Nanobody variants against UPF0291 protein Ccel_0587

Target, bacterial UPF0291 protein Ccel_0587: MEKSRIERLNELAKKAKSGSLTSSELAERDKLRKEYIEAFRANLKATLDNTVIVDADGNRKSLRKDN

Starting nanobody, numbered sequentially along the chain: EVQLVESGGGLVQPGGSLRLSCAASGFDFDDYHMYWVRQAPGKGLEWVATILEQGDFTYYVDSVKGRFTISRDNAKKSLYLQMNSLRAEDTAVYYCARTDSSDQYPSDADSRFHYRGQGTLVTVSS

A model of the two together, with the target as the first chain:
């Protein structure tokens, strides 16, 4: 999924949090969410490998690579 | 302050079931995708399941598909993991987790940190 489309999706998410979306914006967000979900599923392993967990003590740990 | 508190772990026989809960506070829970991760004894953290902020999409590591169900109740600010047909390989400390991204939909470049709780121990033993 292109970075600009992710940025647009996040713009719409922020707008929804601070106000309301128009009907056109709701449809656009739903389309972009579906595209994000499909890209997320395709890249799930890579995304998790790059993720760092902060525990209650503030220690940072990378997620372990899995199947 | 972001707080995540896991509960529901315990000792269970192979083939048994457990339901884990995660109570969230200090943030707007329904704005965040949530994760279950686990750490088996002597091993690193591994991803188990993900649920999107509206609860409409779920993802699982292949080893738990068909056995585990992630769910959320945004009104109660709670995350759940129903674990069925448990196996010895499922023995681990289970953590719920949230991203620490400024964006609701992080890209790979933005996926640097997650918060997690203290964990709840699941032991599957004959």
């Amino acid at each position: 999924m292109e970075k600009s489309r992710i940025e647009r999706l996040n713009e719409l998410a922020k707008k929804a949090k601070s106000g309301s979306l128009t009907s056109s914006e709701l449809a656009e967000r739903d389309k972009l969410r579906k595209e994000y979900i499909e890209a997320f599923r395709a890249n799930l392993k890579a995304t998790l490998d790059n993720t760092v967990i902060v525990d209650a003590d503030g220690n940072r740990k990378s997620l372990r690579k899995d199947n | 302050e972001v707080q995540l508190v896991e509960s529901g772990g315990g000792l269970v026989q192979p083939g048994g079931s457990l339901r884990l809960s995660c109570a969230a506070s200090g943030f707007d829970f329904d704005d965040y995708h949530m994760y279950w991760v686990r750490q088996a004894p002597g091993k690193g953290l591994e991803w188990v399941a993900t649920i999107l902020e509206q609860g409409d999409f779920t993802y699982y590591v292949d080893s738990v598909k068909g056995r585990f169900t992630i769910s959320r109740d945004n009104a109660k600010k709670s995350l759940y993991l129903q674990m069925n047909s448990l196996r010895a390989e499922d023995t681990a400390v289970y953590y719920c987790a949230r991203t620490d991204s400024s964006d609701q939909y992080p890209s790979d470049a933005d996926s640097r940190f997650h918060y997690r709780g203290q964990g709840t121990l699941v032991t599957v033993s004959s």

All structures and binding effects here are computed, not measured.

1. The binder takes leucine in place of Gln54, which grazes target Arg29, and phenylalanine in place of His114, which pairs with the backbone of target Val52 and Val54. With these mutations, predicted association seems to hold, and the parent sequence stays. Leu54 rests on target Arg33 while Phe114 loses steady contact, so the effects may cancel.

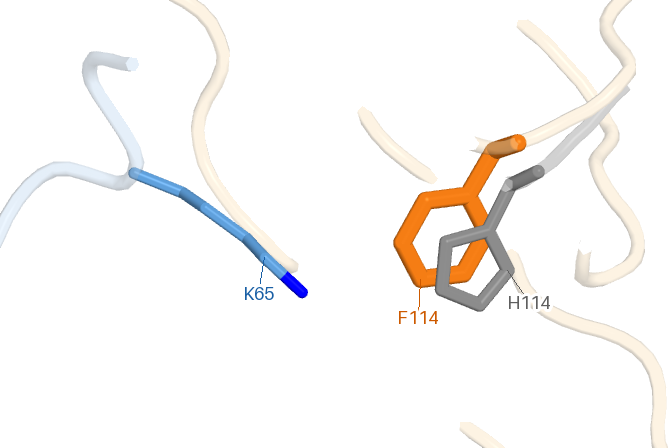
Phenylalanine in place of His114 near target Lys65, with the old binder overlaid on the new pose (old side chain gray, new orange, target residues blue). Throughout, dashed lines are the polar contacts of just the one model drawn; only those that persist from model to model count as bonds in the text.

2. Leucine in place of Tyr59 and aspartate in place of Phe113 alter residues lying against target Ile37 and Val52, respectively. The pair leaves the modelled complex about as stable and is not kept. Leu59 meets target Phe40 and Arg41, and Asp113 forms a salt bridge with target Arg60, perhaps an even trade.

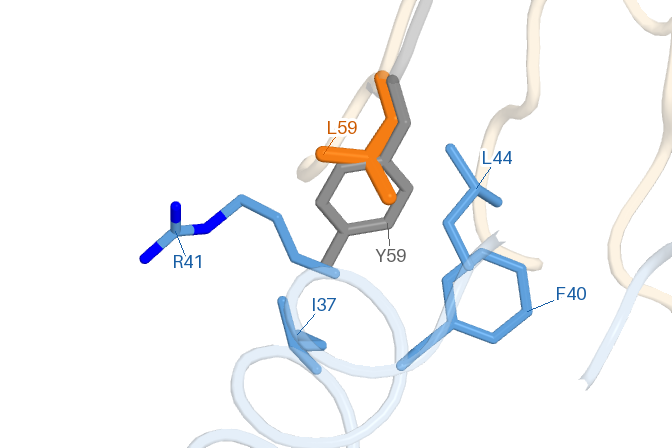
Leucine in place of Tyr59, with target Ile37, Phe40, Arg41 and Leu44.

3. This mutant has phenylalanine in place of Tyr59, beside target Ile37, and glycine in place of Tyr105, which touches target Leu9, Asn10, Ala13, Arg33 and Tyr36. It will presumably bind on par with the parent sequence, which stays. The pose shifts, and new contacts from binder His33 to target Tyr36 and Phe40 may offset the missing ring.

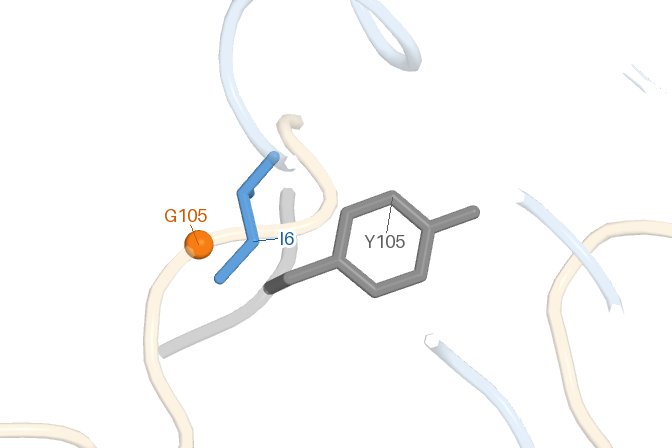
Glycine in place of Tyr105 near target Ile6, with the old binder overlaid on the new pose.

4. Glutamine goes in place of Ser111, which has no steady target contact. What this does is leave predicted binding about as it was, and it is not kept. Gln111 reaches target Thr47 in a shifted pose, but packing lost elsewhere may cancel the benefit.

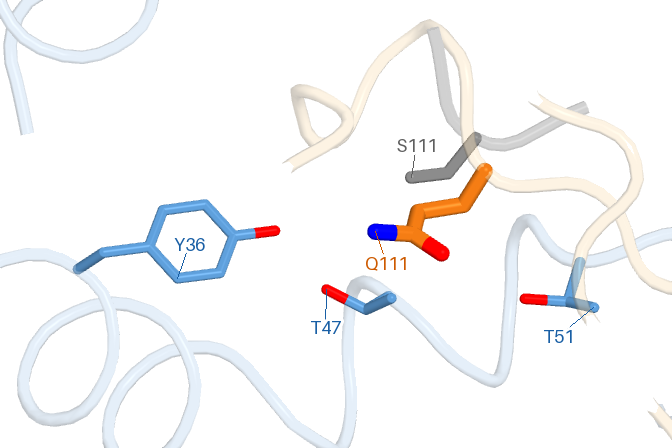
Glutamine in place of Ser111, with target Tyr36, Thr47 and Thr51.

5. Isoleucine in place of Gln104, which makes a backbone hydrogen bond to target Asn10, accompanies arginine in place of the unengaged Ser111. With both, predicted association seems to improve, and this becomes the parent sequence. In a shifted pose, Ile104 adds packing on target Ala13, while Arg111 hydrogen-bonds to target Tyr36 and lies against Phe40 and Thr47. Either could help by covering more of the helices.

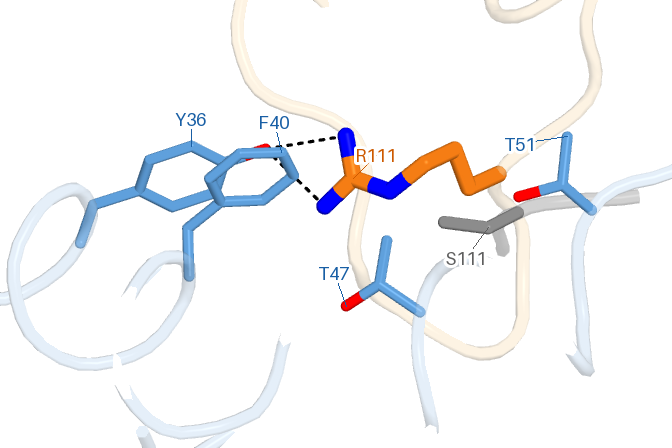
Arginine in place of Ser111, with target Tyr36, Phe40, Thr47 and Thr51.

6. Valine in place of Leu52 and tyrosine in place of Ile104 alter residues packed against target Ile37 and Ala13, respectively. The pair is predicted to destabilize the complex and is dropped. No reliable pose emerges, so contacts cannot explain the loss.

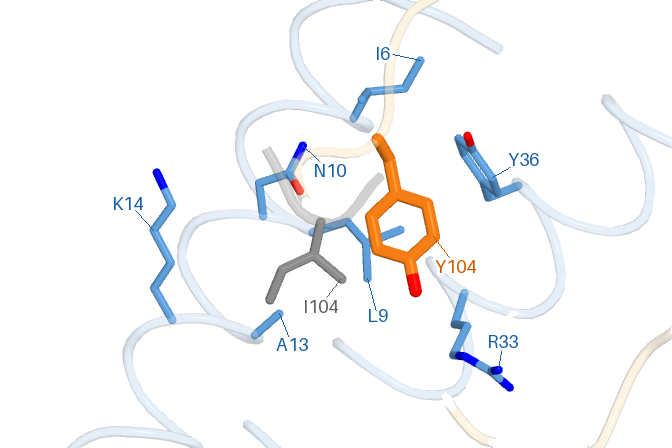
Tyrosine in place of Ile104, overlaid on the earlier pose near target Asn10, Ala13 and Lys14.

7. Tyrosine goes in place of Arg111, which contacts target Tyr36, Phe40 and Thr47. This mutant is expected to bind on par with the parent sequence, so arginine stays. Tyr111 keeps those contacts and adds a backbone hydrogen bond to target Thr51, suggesting that reach and packing matter more than charge.

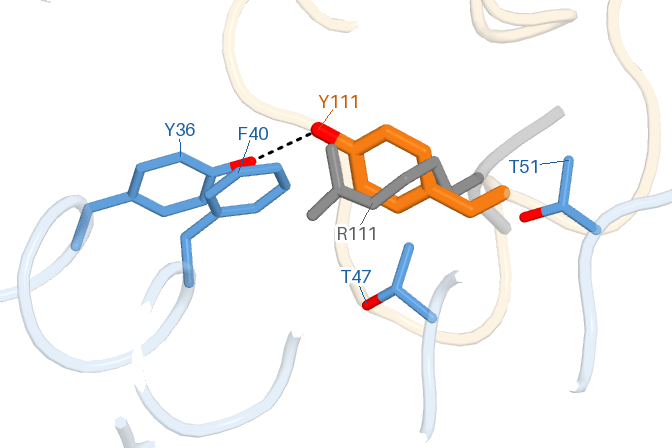
Tyrosine in place of Arg111, with target Tyr36, Phe40, Thr47 and Thr51.

8. The binder takes serine in place of Asp28, salt-bridged to target Lys17, and leucine in place of Ile104, beside target Ala13. Their effect is to reduce predicted binding, and neither is kept. The pose is too uncertain to show whether lost charge or altered branching is responsible.

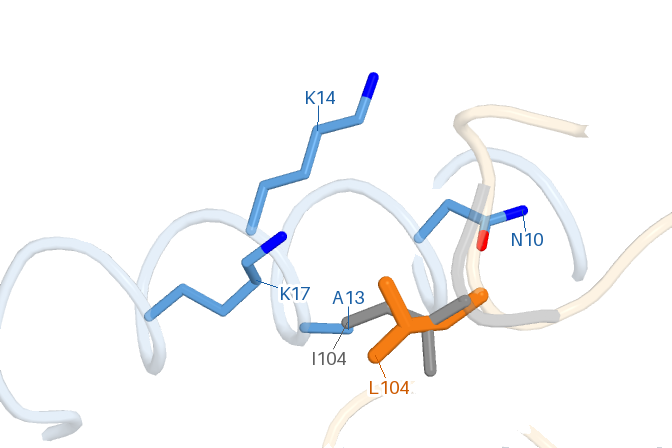
Leucine in place of Ile104, with target Asn10, Ala13, Lys14 and Lys17.

9. Glutamate in place of Asp28, the partner of target Lys17, comes with valine in place of Tyr105, which spans target Leu9, Asn10 and Tyr36. With these, predicted association seems to deteriorate, and the parent sequence stays. Without a dependable pose, the cause remains open.

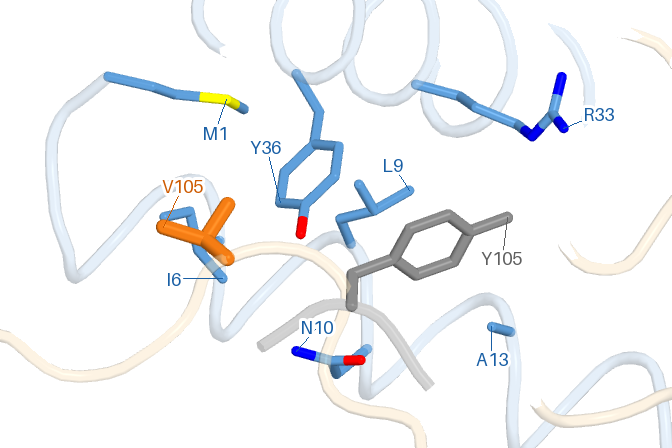
Valine in place of Tyr105, overlaid on the earlier pose near target Leu9, Asn10, Arg33 and Tyr36.

10. Asparagine goes in place of Tyr105 at that same helical patch, and leucine in place of His114, which now touches only target Val54. The pair greatly stabilizes the modelled complex and is carried forward. Asn105 retains packing on target Leu9 and Tyr36 and adds a hydrogen bond to Asn10. Leu114 lies against target Thr51 and Ile53, and it and binder Arg112 regain backbone pairing with the target strand. That pairing may contribute, though neither mutation is tested alone.

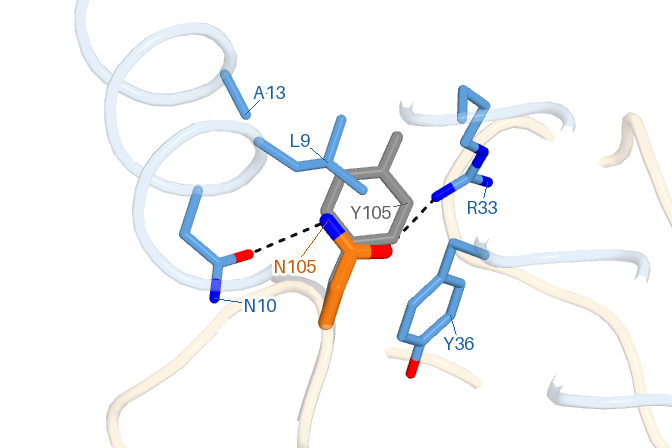
Asparagine in place of Tyr105, with target Leu9, Asn10, Ala13, Arg33 and Tyr36.

11. Valine goes in place of Phe57, which covers target Ile37, Phe40 and Arg41. This mutant is expected to bind more strongly and becomes the parent sequence. Val57 keeps only the Ile37 contact, while binder Tyr59 gains target Phe40, so the smaller side chain may let its neighbor settle closer.

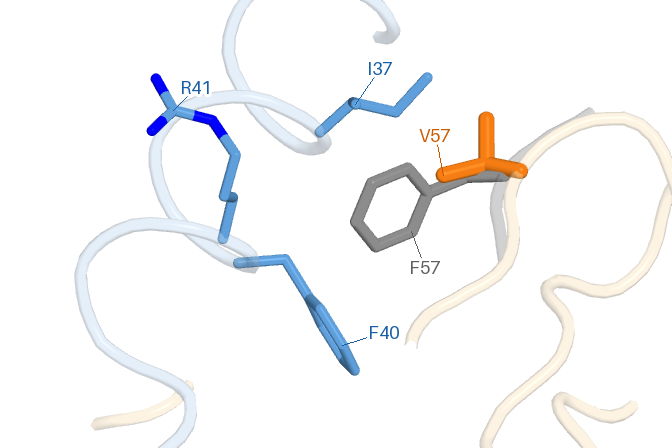
Valine in place of Phe57, with target Ile37, Phe40 and Arg41.

12. The binder takes threonine in place of Asp103, which rests on target Asn10. What this does is reduce predicted binding, so aspartate stays. Thr103 keeps the contact, but binder Ile104 and Asn105 lose target Ala13 and Leu9, respectively, suggesting that aspartate helps position the CDR3 loop.

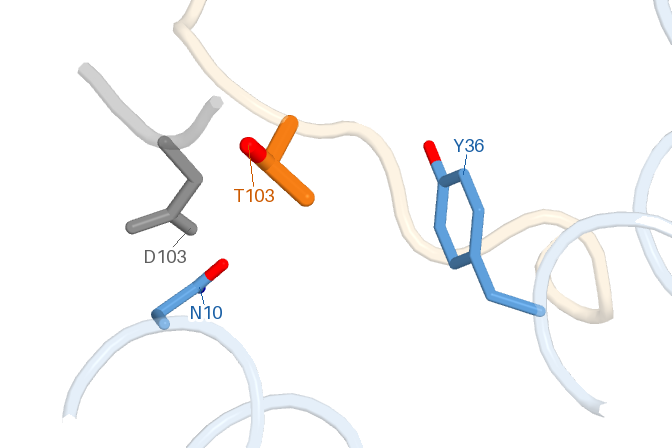
Threonine in place of Asp103, with target Asn10 and Tyr36.

13. Glutamate in place of Asp31, salt-bridged to target Lys17, accompanies aspartate in place of Gln54, which leans on target Arg33. With both, predicted association seems to deteriorate sharply, and they are dropped. Glu31 bridges to target Lys14 instead, and Asp54 to Arg33. These plausible contacts do not explain so large a loss.

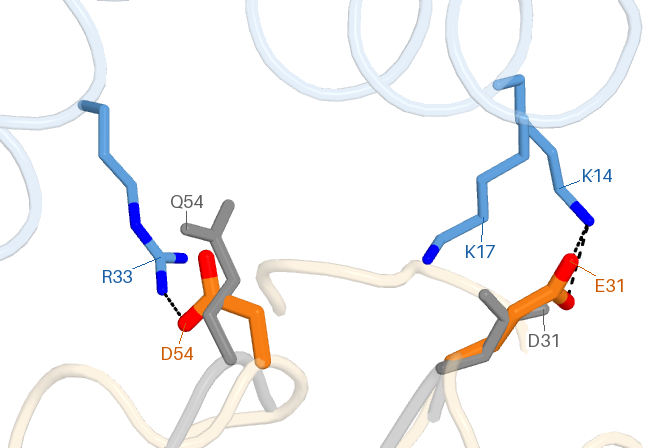
Glutamate in place of Asp31 and aspartate in place of Gln54, with target Lys14, Lys17 and Arg33.

14. Tyrosine goes in place of both Gln54, against target Arg33, and Ser102, which skims target Lys14. The pair destabilizes the modelled complex and is not kept. Tyr54 keeps its contact and Tyr102 meets target Asn10, but packing on target Ala13 and Leu9 disappears, perhaps because the added bulk displaces CDR3.

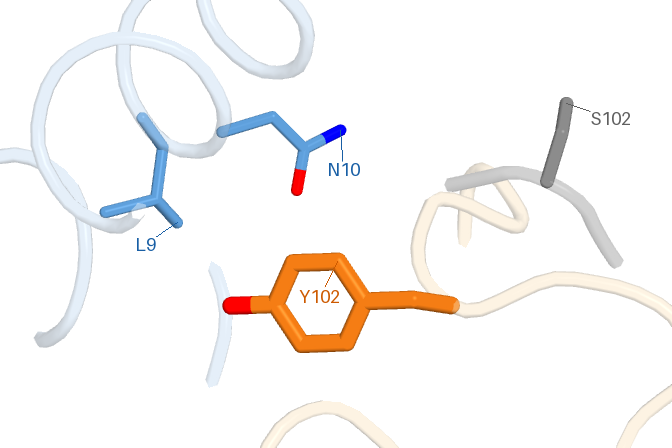
Tyrosine in place of Ser102 near target Leu9 and Asn10, with the old binder overlaid on the new pose.

15. This mutant has asparagine in place of Asp30, salt-bridged to target Lys17, and glycine in place of Leu114, which lies along the target strand. It will presumably bind far more weakly than the parent sequence, which stays. Asn30 loses the bridge, and Gly114 keeps only its backbone bond to target Val54. Either loss could matter.

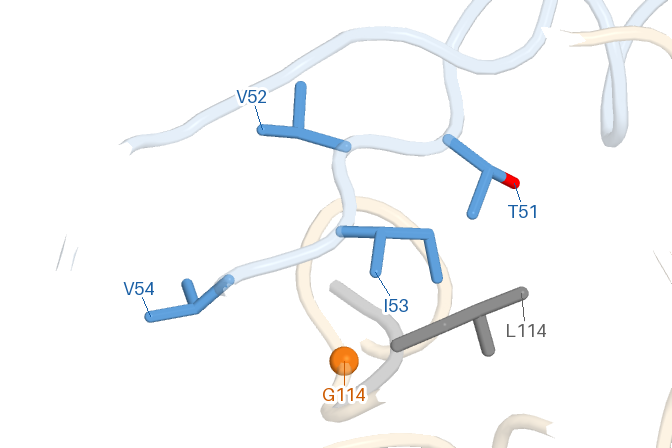
Glycine in place of Leu114, with target Thr51, Val52, Ile53 and Val54.

16. Glycine in place of Tyr59, which covers target Phe40, Arg41 and Leu44, comes with methionine in place of Tyr115, which brushes target Val54. Their effect is to reduce predicted binding greatly, and both are dropped. Met115 remains peripheral while Gly59 hardly reaches Leu44, making lost helix packing the likelier, though unproven, cause.

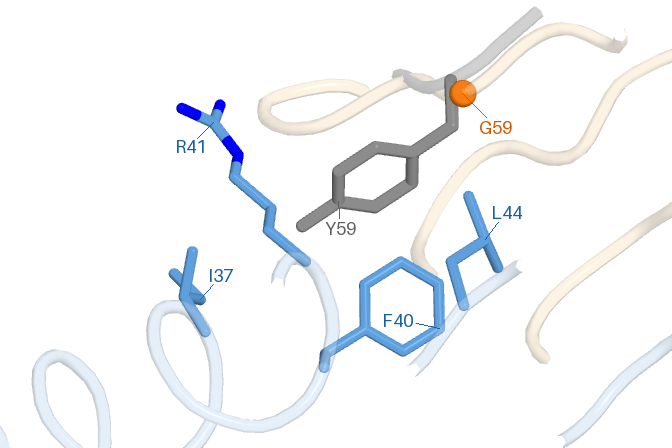
Glycine in place of Tyr59, with target Ile37, Phe40, Arg41 and Leu44.

17. The binder takes glutamate in place of Asp30, paired with target Lys17, and methionine in place of Asp100, which lacks a steady contact. With these, predicted association seems to improve, and both are kept. Glu30 preserves the salt bridge, Met100 reaches target Val54, and binder Arg111 gains a hydrogen bond to target Thr47. Added nonpolar contact may help, but the two effects cannot be separated.

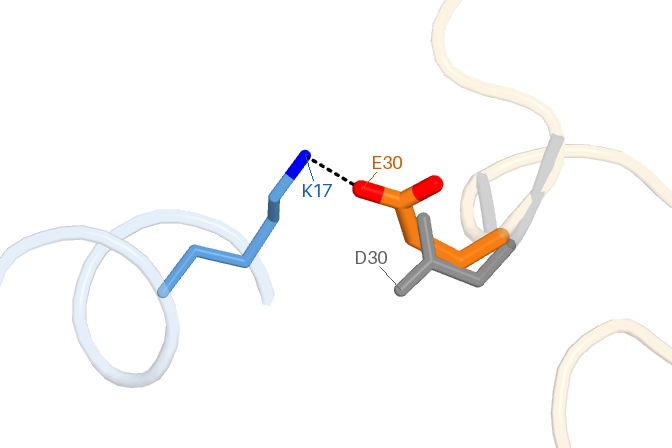
Glutamate in place of Asp30, with target Lys17.

The best design overall, predicted to bind far better than the start: EVQLVESGGGLVQPGGSLRLSCAASGFDFEDYHMYWVRQAPGKGLEWVATILEQGDVTYYVDSVKGRFTISRDNAKKSLYLQMNSLRAEDTAVYYCARTMSSDINPSDADRRFLYRGQGTLVTVSS

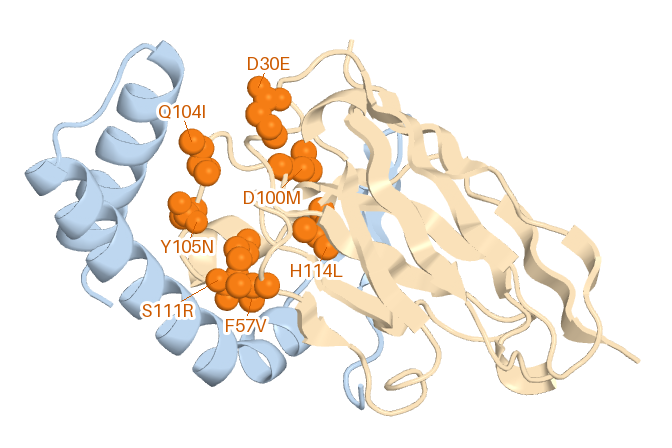
The final complex, with the target pale blue, the binder pale orange and side chains that differ from the start as orange spheres.

The predictions favor a binder that engages both the target's helices and its strand. Binder Trp47, Val57 and Tyr59 cover the largely nonpolar face formed by target Ile37, Phe40, Leu44 and Leu48, with a compact side chain preferred at 57 and a substantial one at 59. Arginine or tyrosine at binder position 111 reaches target Phe40 and Thr47. Binder residues 112, 114 and 116 pair with the backbone of target Val52 and Val54, supported by nonpolar Leu114 and Met100.

Near target Asn10 and Ala13, the favored binder combination is Asp103, branched Ile104 and small, polar Asn105. Acidic binder residues 28, 30 and 31 meet target Lys17, while 53 and 56 meet target Arg33.

The predictions disfavor threonine at binder position 103. On evidence from paired mutations only, they also caution against glycine at 59 or 114, replacing Ile104 with leucine or tyrosine, removing charge near target Lys17, and assuming that an extra salt bridge will help.